# Minibinder mutations on bacterial dihydrofolate reductase

The surface covered by this binder is a mixed patch of helices and loops on bacterial dihydrofolate reductase (DHFR), the enzyme that makes the tetrahydrofolate cells need for DNA synthesis. The patch is rich in arginine, with a lysine and some aspartates nearby, and nonpolar side chains lie between the charges. A binder therefore has to satisfy positive charge and cover greasy surface at the same time.

Both the structures and the binding effects described here are computed; nothing has been measured in a laboratory.

Target sequence: MSVVLIAALGRNRVIGRDNDLPWRIREDLAHFKQLTLGHTLVMGRKTYDSIGRPLPGRRTVVITRQTEWSTPGVEVAHSLDDALKLADGNDVFVAGGGEIYRLALPSADRLELTEVDQSPAGDVTFPELDPTAWTETAREPHDGFSFVSYVRA

Starting binder, 84 residues: NKELLSQWMAVIDNAVKDEKDKKWIKETLKEFVKKEAPDVDIDNEDEKLKAKDKFIKKLMEKYGGEKEKELKRVSNRLFIFILL

Predicted structure:
Amino acid sequence: MSVVLIAALGRNRVIGRDNDLPWRIREDLAHFKQLTLGHTLVMGRKTYDSIGRPLPGRRTVVITRQTEWSTPGVEVAHSLDDALKLADGNDVFVAGGGEIYRLALPSADRLELTEVDQSPAGDVTFPELDPTAWTETAREPHDGFSFVSYVRA
Amino acid sequence: NKELLSQWMAVIDNAVKDEKDKKWIKETLKEFVKKEAPDVDIDNEDEKLKAKDKFIKKLMEKYGGEKEKELKRVSNRLFIFILL
Repeated sequence: MSVVLIAALGRNRVIGRDNDLPWRIREDLAHFKQLTLGHTLVMGRKTYDSIGRPLPGRRTVVITRQTEWSTPGVEVAHSLDDALKLADGNDVFVAGGGEIYRLALPSADRLELTEVDQSPAGDVTFPELDPTAWTETAREPHDGFSFVSYVRA
Repeated sequence: NKELLSQWMAVIDNAVKDEKDKKWIKETLKEFVKKEAPDVDIDNEDEKLKAKDKFIKKLMEKYGGEKEKELKRVSNRLFIFILL
């Protein structure tokens, strides 16, 4: 089982503003879909609410402290450890938000990051990475952003 | 184009909290789908994105200024919904 953090972040590590994305990049959403199809997604409830549905072709697990929260098509966990157990040995893509990325980073084997060439205002950030703990293995540059893969050193 | 209407109604329900705003956005969507998007292919991303841009433009023309931030959020949520 691999635990992969998948995120888009600005140069200032901002990933969100007012429960929404600070940019609109069609290629990033296509890349997210391509990487996650057929796999398990783990996310916080606020991130799920901003997406608004279980994503087609992906098994959705939502982490929430709310004991009675449920919605059709979604599996619910109340901790990261329980969410990972629900994945039952299959690969897991952790899709945010900021709190969930911070909880998952110690368990992560890979990062699939979209590094956006912007520094937007925002209230949610991706955790700061120790550059000695992560090795860049691929970089695909585009106009205004890059898809970058990392593995744990 | 009953499925497009149903899907986008659900997105608006999720994205918009003020019941008064929700009502006029939903009424505008109903009119838009009937008059300007009756034949949009639900399986075609480009057609849906084009329709979304037209819908949001209509909302901005009628209700922009004071509602710009809310309508940008609706636009972003439809964008995400269509592409993911």

In the target, R26, L29, A30, F32, K33, D49, S50 and I51 are helical, while D18 to I25, G52, R53, L55, P56 and R58 belong to loops. Most of the binder's contacts come from its third helix. Binder E45 forms salt bridges with target R26 and K33, and binder D46 forms another with R26. Binder S75 and N76 hydrogen-bond to target R24, and R77 bonds to the backbone of S50. Binder L49, F79 and L83 lie against R26, with F79 and L83 also covering L29. F81 sits on target R53, and the terminal L84 fills a nonpolar spot formed by L29, F32 and L55. From the first helix, binder N14 reaches the backbone of D49.

Each trial below is compared with the reference, meaning the best design at that point. Mutations tried together are joined by a slash.

## Trial 1: L49W/S75P

This trial changes two positions on the third helix, L49 and S75. The pair is predicted to weaken binding greatly, and the reference stays as it is. In the reference, L49 rests on target R26 and S75 hydrogen-bonds to target R24. The model cannot place the variant reliably, so its new contacts are unreadable. Proline generally disrupts helices, which may contribute, but the two mutations are not separated.

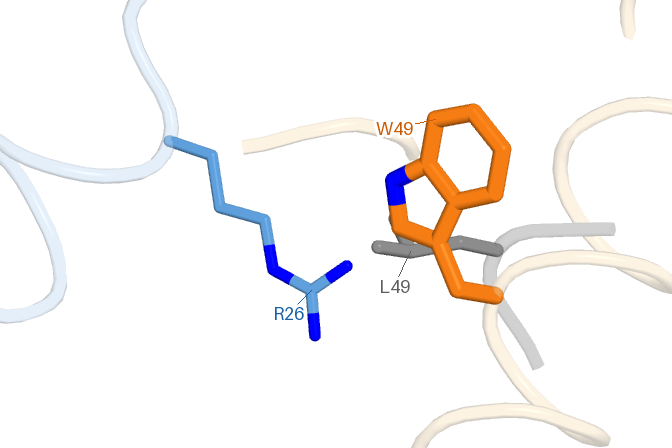
Binder L49W beside target R26, with the variant laid onto the earlier design's pose; the old side chain is gray, the new one orange and the target blue. Here and below, any dashes link polar atoms that lie close in one sampled model; only those that persist from model to model count as bonds in the text.

## Trial 2: I80K/L83I

Here I80 becomes lysine and L83 becomes isoleucine. Predicted binding is improved, so both mutations enter the reference. I80 only grazes target L21, L29 and I51. K80 instead forms a salt bridge with target D20, lies along L29 and hydrogen-bonds to S50, including its backbone. I83 keeps the contacts of L83 with target R26 and L29. A longer side chain may simply suit position 80 better, although the trial does not show how much each mutation contributes.

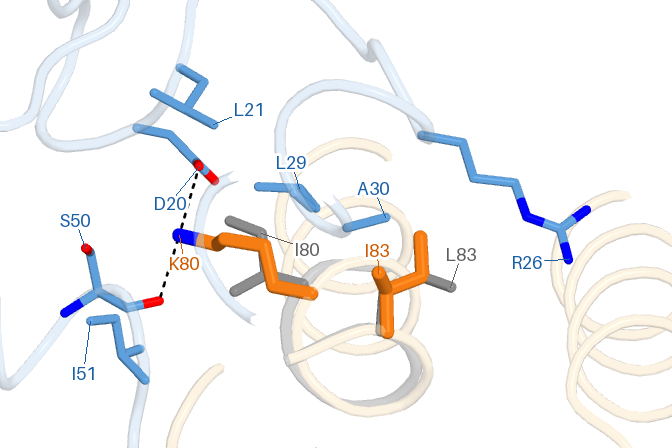
Binder I80K and L83I near target D20, L29, S50 and R26.

## Trial 3: K69E/I83Q

K69E reverses a charge at a marginal position, and I83Q puts a polar side chain on nonpolar ground. The pair is far inferior by the score, and the reference is kept. K69 has only a slight contact with target D18, which E69 loses. Q83 still lies against target R26 and L29, while K80 gives up its salt bridge with D20 and shifts onto L21. Glutamine's polarity is a plausible problem beside L29, but the charge reversal at 69 may also matter.

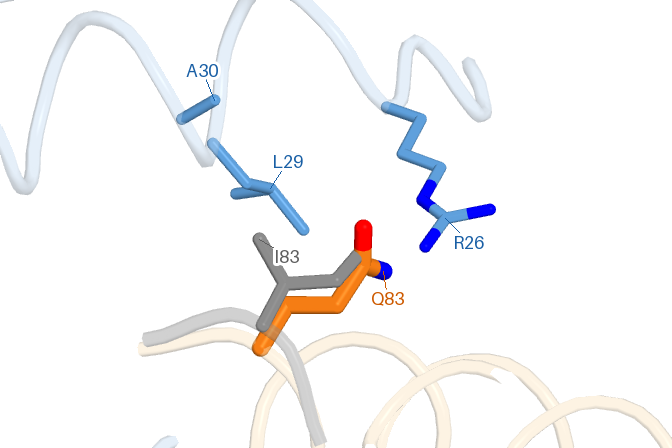
Binder I83Q beside target R26, L29 and A30.

## Trial 4: N14K/F81L

This trial pairs N14K on the first helix with F81L on the third. The modelled interaction gets weaker, and neither mutation is carried forward. In the reference, N14 has only light contact with target D49 and G52; K14 gains a salt bridge with D49. L81 keeps both the backbone hydrogen bond to target R53 and the contact with its side chain. Meanwhile, binder R77 loses its hydrogen bonds to the backbones of D49 and S50. That loss may outweigh the new salt bridge.

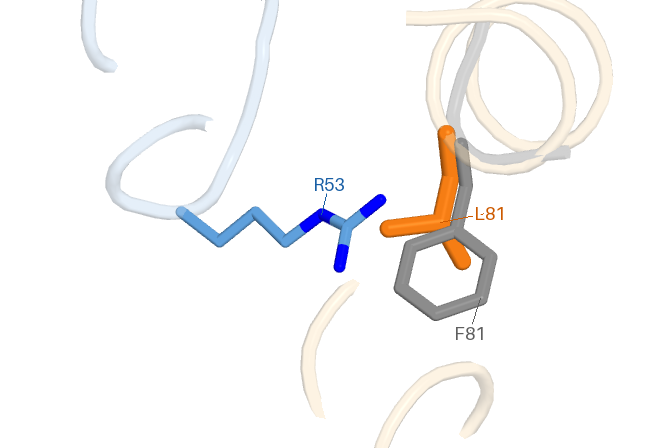
Binder F81L at target R53.

## Trial 5: K69A/K80M

K69A trims a peripheral side chain, and K80M removes a charge while keeping much of the length. Predicted binding is essentially unchanged, and the reference stays in place. A69 loses the faint contact with target D18. M80 gives up the salt bridge with target D20 and the hydrogen bonds to S50, keeping only light contact with L21, L29, S50 and I51. Binder R77 also loses its bond to the backbone of D49. The contact list alone would suggest a loss, so it does not explain this level result.

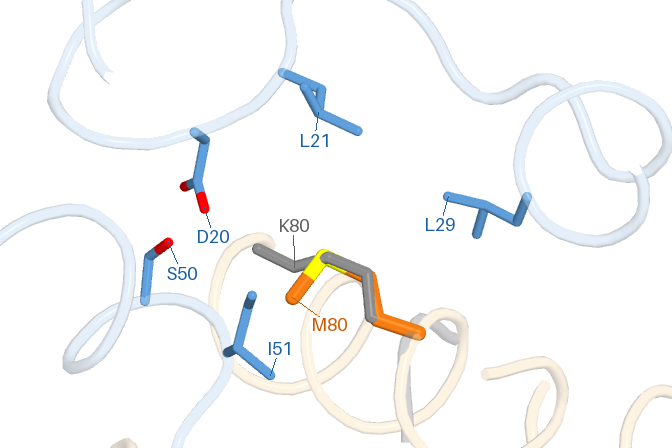
Binder K80M among target D20, L21, L29, S50 and I51.

## Trial 6: L49K/K80R

In this trial L49 becomes lysine and K80 becomes arginine. Binding is predicted to weaken by a large margin, and the reference is retained. L49 covers part of target R26, whereas K49 places a second positive charge next to it. R80 preserves the salt bridge with target D20 and touches L21 and L29, but the hydrogen bonds to S50 disappear. Binder S75 and R77 lose theirs as well. Repulsion between K49 and R26 is a reasonable suspect, though R80 cannot be cleared.

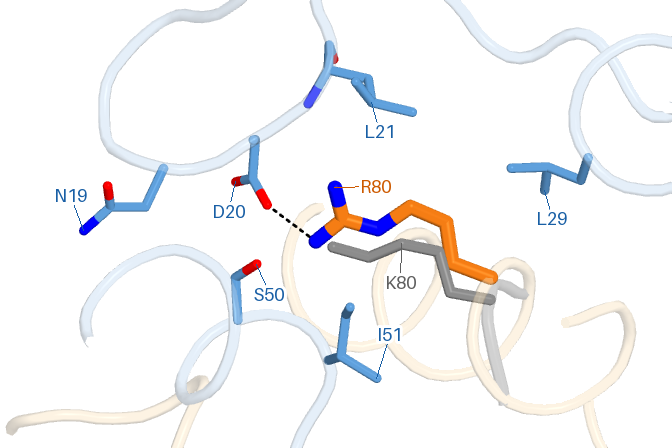
Binder K80R near target D20, L21, L29 and S50.

## Trial 7: R73K/I83T

R73K keeps the positive charge at 73, while I83T shortens and partly polarizes position 83. By the score the pair is much inferior, so the reference does not change. R73 makes only slight contact with target D20, and K73 makes none that lasts. I83 covers both R26 and L29 of the target; T83 retains L29 alone. The smaller, more polar threonine probably leaves this nonpolar contact underfilled, although the mutations are tested only together.

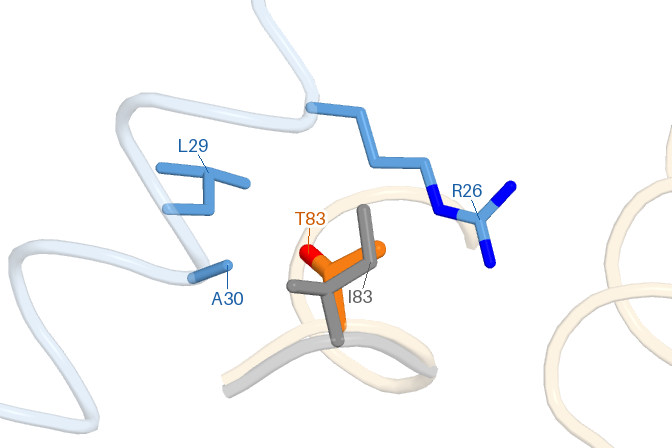
Binder I83T beside target R26, L29 and A30.

## Trial 8: E45L/L84Y

E45L removes an acid, and L84Y places an aromatic ring at the binder's last residue. The modelled interaction gets much weaker, and both mutations are dropped. In the reference, E45 forms a salt bridge with target R26, while L84 sits among L29, F32 and L55 and its backbone bonds to R58. No trustworthy placement emerges for the variant, so the fate of these contacts is unknown. Losing the negative charge facing R26 is one likely drawback.

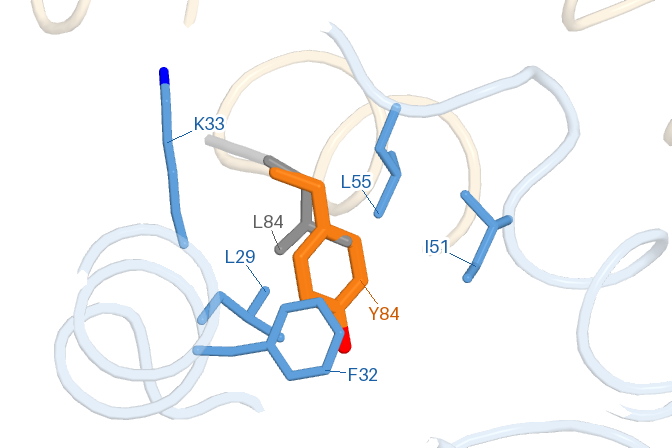
Binder L84Y near target L29, F32 and L55.

## Trial 9: E45R/F79Q

E45R reverses the charge at 45, and F79Q exchanges an aromatic ring for a polar chain. Predicted binding is reduced, leaving the reference as before. R45 loses the salt bridge with target R26 and now lies close to K33, another positive charge. Q79 hydrogen-bonds to R26 and still touches R26 and L29, but no longer covers R24 or I25. Binder D53 picks up a salt bridge with R26 as D46 loses its own. Putting like charges together at 45 is probably unfavorable; the share due to F79Q is unclear.

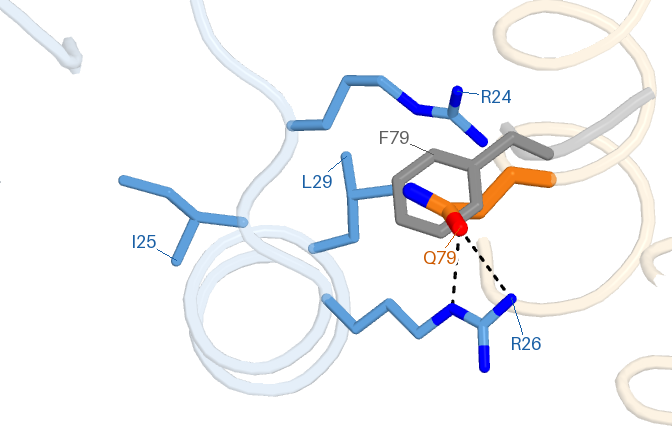
Binder F79Q among target R24, I25, R26 and L29.

## Trial 10: N76H/K80S

N76H introduces a ring near target R24, and K80S cuts a long side chain short. The pair is predicted to weaken binding, and the reference holds. N76 hydrogen-bonds to R24; H76 rests against that arginine without the bond. S80 retains only a slight contact with target L29, losing the salt bridge with D20 and the bonds to S50. Serine is probably too short to span this part of the surface, but N76H may add to the decline.

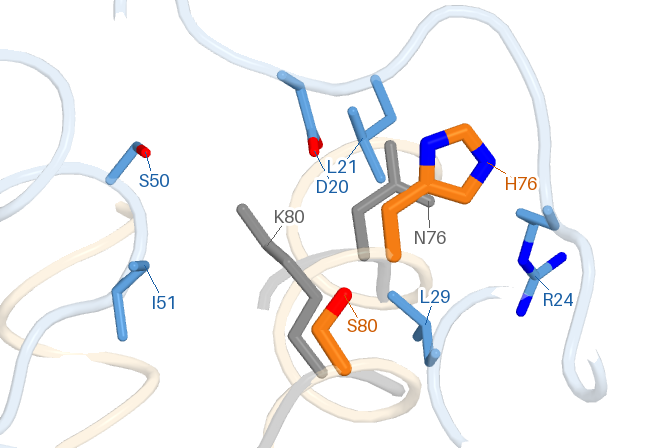
Binder N76H and K80S near target R24, D20, L29 and S50.

## Trial 11: S75Y/F81D

S75Y enlarges a small polar residue, and F81D replaces an aromatic ring with an acid. The result is inferior by the score, and neither mutation is kept. Y75 lies against target R24 but loses the hydrogen bond that S75 makes. D81 forms a salt bridge with target R53 and keeps the backbone hydrogen bond, in exchange for the phenylalanine's side-chain contact. The contacts do not show which mutation is responsible.

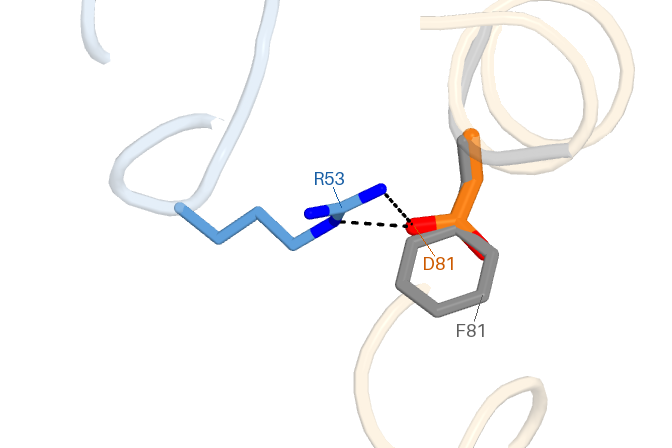
Binder F81D facing target R53.

## Trial 12: R73Y/F81D

F81D appears again, this time alongside R73Y. Predicted binding is about the same, and the reference is not replaced. Y73 has slight contact with target D20 and D49, where R73 grazes D20 alone. D81 again pairs its charge with target R53 and keeps its backbone bond. Binder N14 gains contact with G52, while R77 loses its bond to the backbone of D49 and its contact with S50. The opposite charges at D81 and R53 may offset the loss of the ring, at least with this partner.

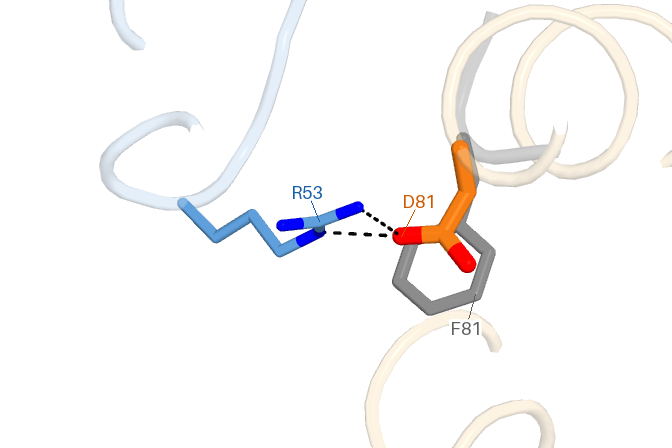
Binder F81D at target R53, from the variant that also carries R73Y.

## Trial 13: R77L/L84W

R77L takes away a charged side chain, and L84W puts a large aromatic one at the end of the chain. The modelled interaction gets far weaker, and the reference remains. R77 bonds to the backbones of target D49 and S50, while L77 only brushes S50. W84 keeps the contacts with L29, F32 and L55, adds I51 and preserves the backbone bond to R58. Binder S75 loses its bond to R24. Bulk at 84 gains contact without a predicted benefit, and the missing polar contacts at 77 may be part of the reason.

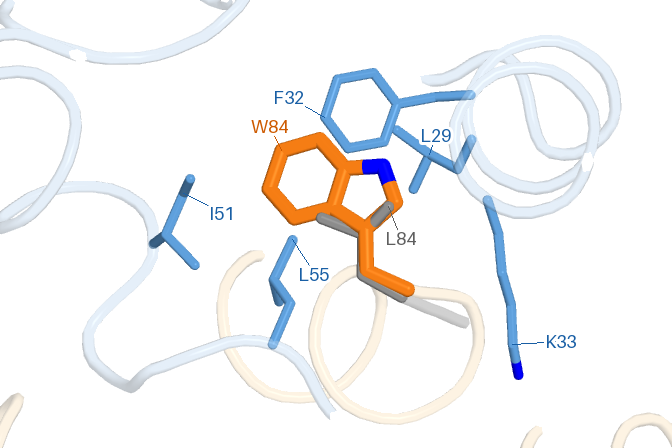
Binder L84W among target L29, F32, I51 and L55.

## Trial 14: S75D/R77W

S75D adds an acid, and R77W exchanges a charged side chain for a large aromatic one. The modelled interaction gets stronger, and both mutations join the reference. D75 turns the hydrogen bond with target R24 into a salt bridge. W77 gives up the bonds to the backbones of D49 and S50 but covers S50, I51 and G52. Binder K80 moves from its salt bridge with D20 to contact with L21, and I83 also reaches A30. Added opposite charge at R24 and wider coverage by W77 both look favorable, but their contributions cannot be separated.

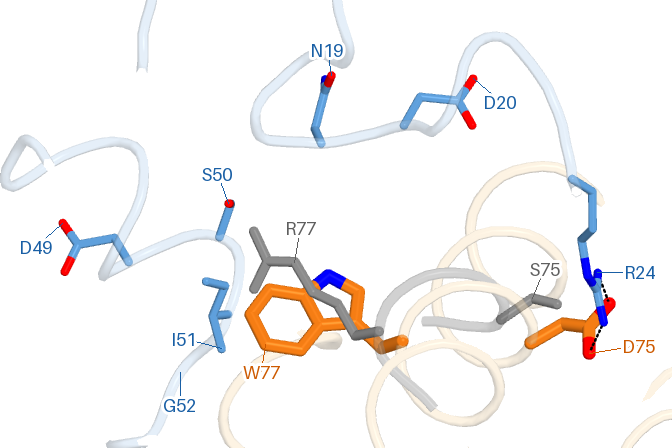
Binder S75D and R77W near target R24, S50, I51 and G52.

## Trial 15: N14L/K52P

N14L makes a first-helix position nonpolar, and K52P places proline within the third helix. Predicted binding is greatly reduced, so the reference stands. L14 makes fuller contact with target G52 than N14 does. P52 removes a positive charge that sits near target R24, yet binder D46 also loses its salt bridge with R26. Helix disruption by proline is a likely contributor, and it could outweigh the relief of like charges.

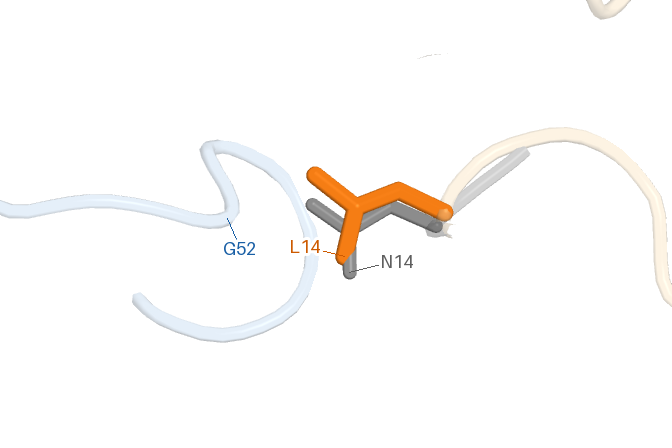
Binder N14L beside target G52.

## Trial 16: E45D/F79S

E45D keeps the charge on a shorter side chain, and F79S removes an aromatic ring. The pair is predicted to weaken binding strongly; the reference is unchanged. D45 has no lasting target contact, so the salt bridge with R26 is gone. S79 only grazes L29, where F79 covers target R24, R26 and L29. Binder D53 gains a salt bridge with R26, but D46 loses one and L49 loses its contact there. Both shortened side chains plausibly leave too little at the surface.

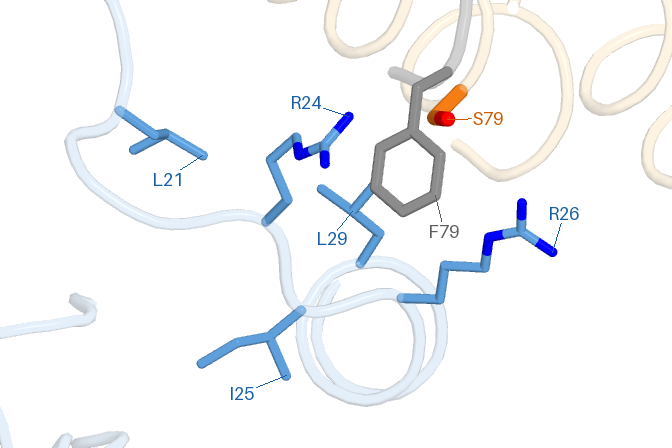
Binder F79S near target R24, R26 and L29.

## Trial 17: S6K/F79Y

S6K adds a charge on the first helix, and F79Y adds a hydroxyl to an aromatic ring. Predicted binding is level with the reference, which is kept. Position 6 has no lasting target contact before or after. Y79 preserves the contacts with target R24, R26 and L29 and gains a hydrogen bond to the backbone of R26. K80 recovers its salt bridge with D20 but leaves L21, and I83 no longer reaches A30. The retained aromatic ring probably explains why position 79 tolerates this mutation.

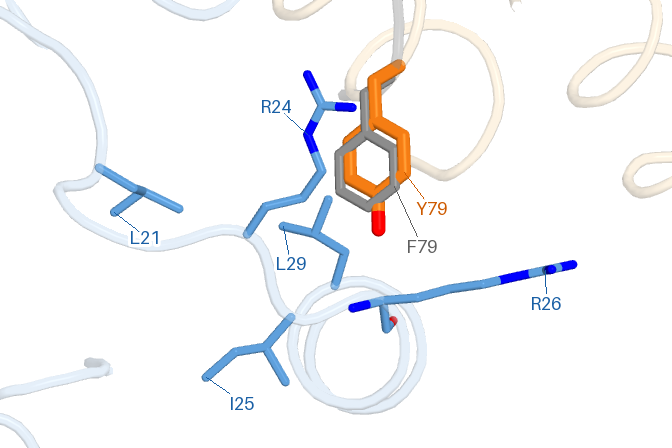
Binder F79Y among target R24, R26 and L29.

## Trial 18: E45H/I83Q

E45H replaces the acid with histidine, and I83Q returns with a new partner. The pair is far inferior by the score, and the reference does not move. H45 has only slight contact with target K33 and loses the salt bridge with R26. Q83 still touches R26 and L29 but not A30. W77 drops its contacts with I51 and G52, gaining a bond to the backbone of N19. Loss of the acid near R26 probably hurts, with polar Q83 as a second candidate.

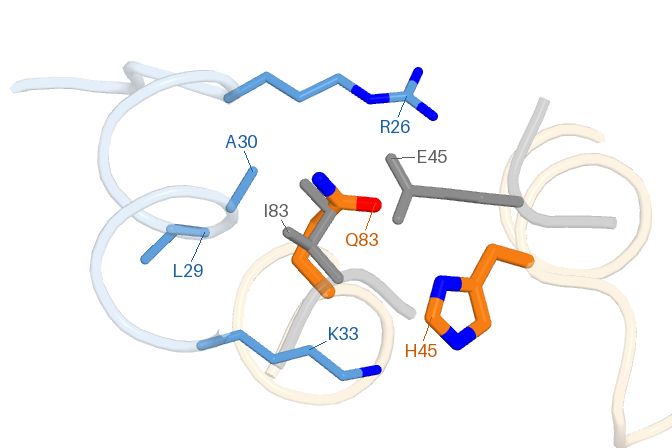
Binder E45H and I83Q near target K33, R26, L29 and A30.

## Trial 19: E45S/L84E

E45S removes a charge, while L84E puts one at the end of the chain. Binding is predicted to weaken greatly, and neither mutation is adopted. S45 only grazes target R26. E84 gains a salt bridge with R58 and its backbone bonds to K33, but it abandons the nonpolar contacts with L29 and F32. Exchanging greasy contact for charge appears unfavorable here, though the simultaneous loss of E45 clouds the comparison.

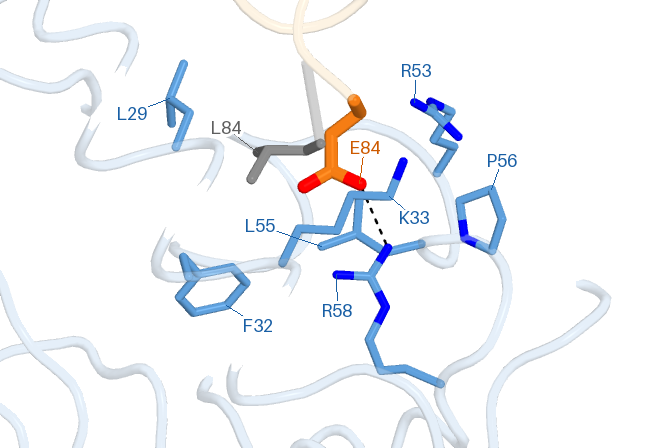
Binder L84E near target R58, K33, L29 and L55.

## Final design

The best design overall is the reference set in Trial 14. It differs from the start by S75D, R77W, I80K and L83I, and its predicted binding is far better than the starting design's.

Final binder: NKELLSQWMAVIDNAVKDEKDKKWIKETLKEFVKKEAPDVDIDNEDEKLKAKDKFIKKLMEKYGGEKEKELKRVDNWLFKFIIL

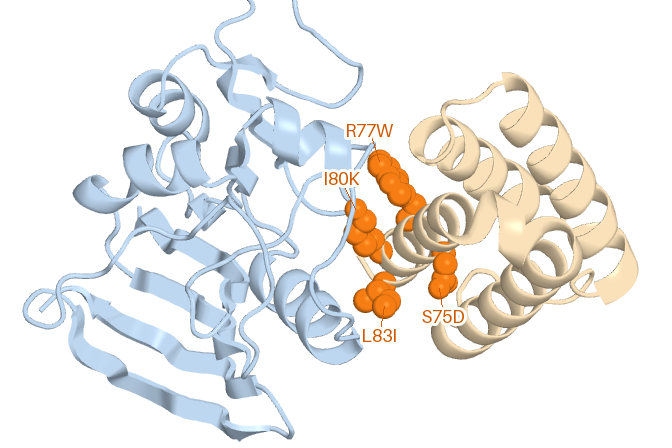
The whole final complex, with the target pale blue, the binder pale orange and the side chains that differ from the start shown as orange spheres.

## What this target wants from a binder

The predictions favor a third helix that meets the target's arginines with acids and its nonpolar surface with greasy or aromatic side chains. Glutamate at 45 is the clearest case for charge: leucine, arginine, aspartate, histidine and serine there all accompany weaker predicted binding, though always with a second mutation. D46 adds charge against target R26, and D75 does the same against R24.

Position 79 favors an aromatic ring across R24, R26 and L29. Tyrosine is tolerated, while the trials with glutamine and serine fare worse. Position 83 favors a branched nonpolar residue such as isoleucine, and position 84 favors leucine among L29, F32 and L55. Larger aromatics or an acid at 84 bring no predicted gain in the pairs tested. L49 appears best left nonpolar against R26. W77 belongs to the strongest predicted design, but its benefit is not isolated from that of D75.

Other positions are more forgiving. Lysine at 80 is part of an improved pair, yet methionine gives a level result, so its salt bridge with D20 does not look essential. At 81, aspartate can match phenylalanine with one partner but not with another. Positions 6, 69 and 73 each accept a mutation in a level trial, which fits their slight or absent contact.

The predictions advise against adding positive charge beside R26 or K33, placing polar side chains at 83, and putting proline in the third helix. Because every trial changes two positions, these remain working preferences that single mutations could test.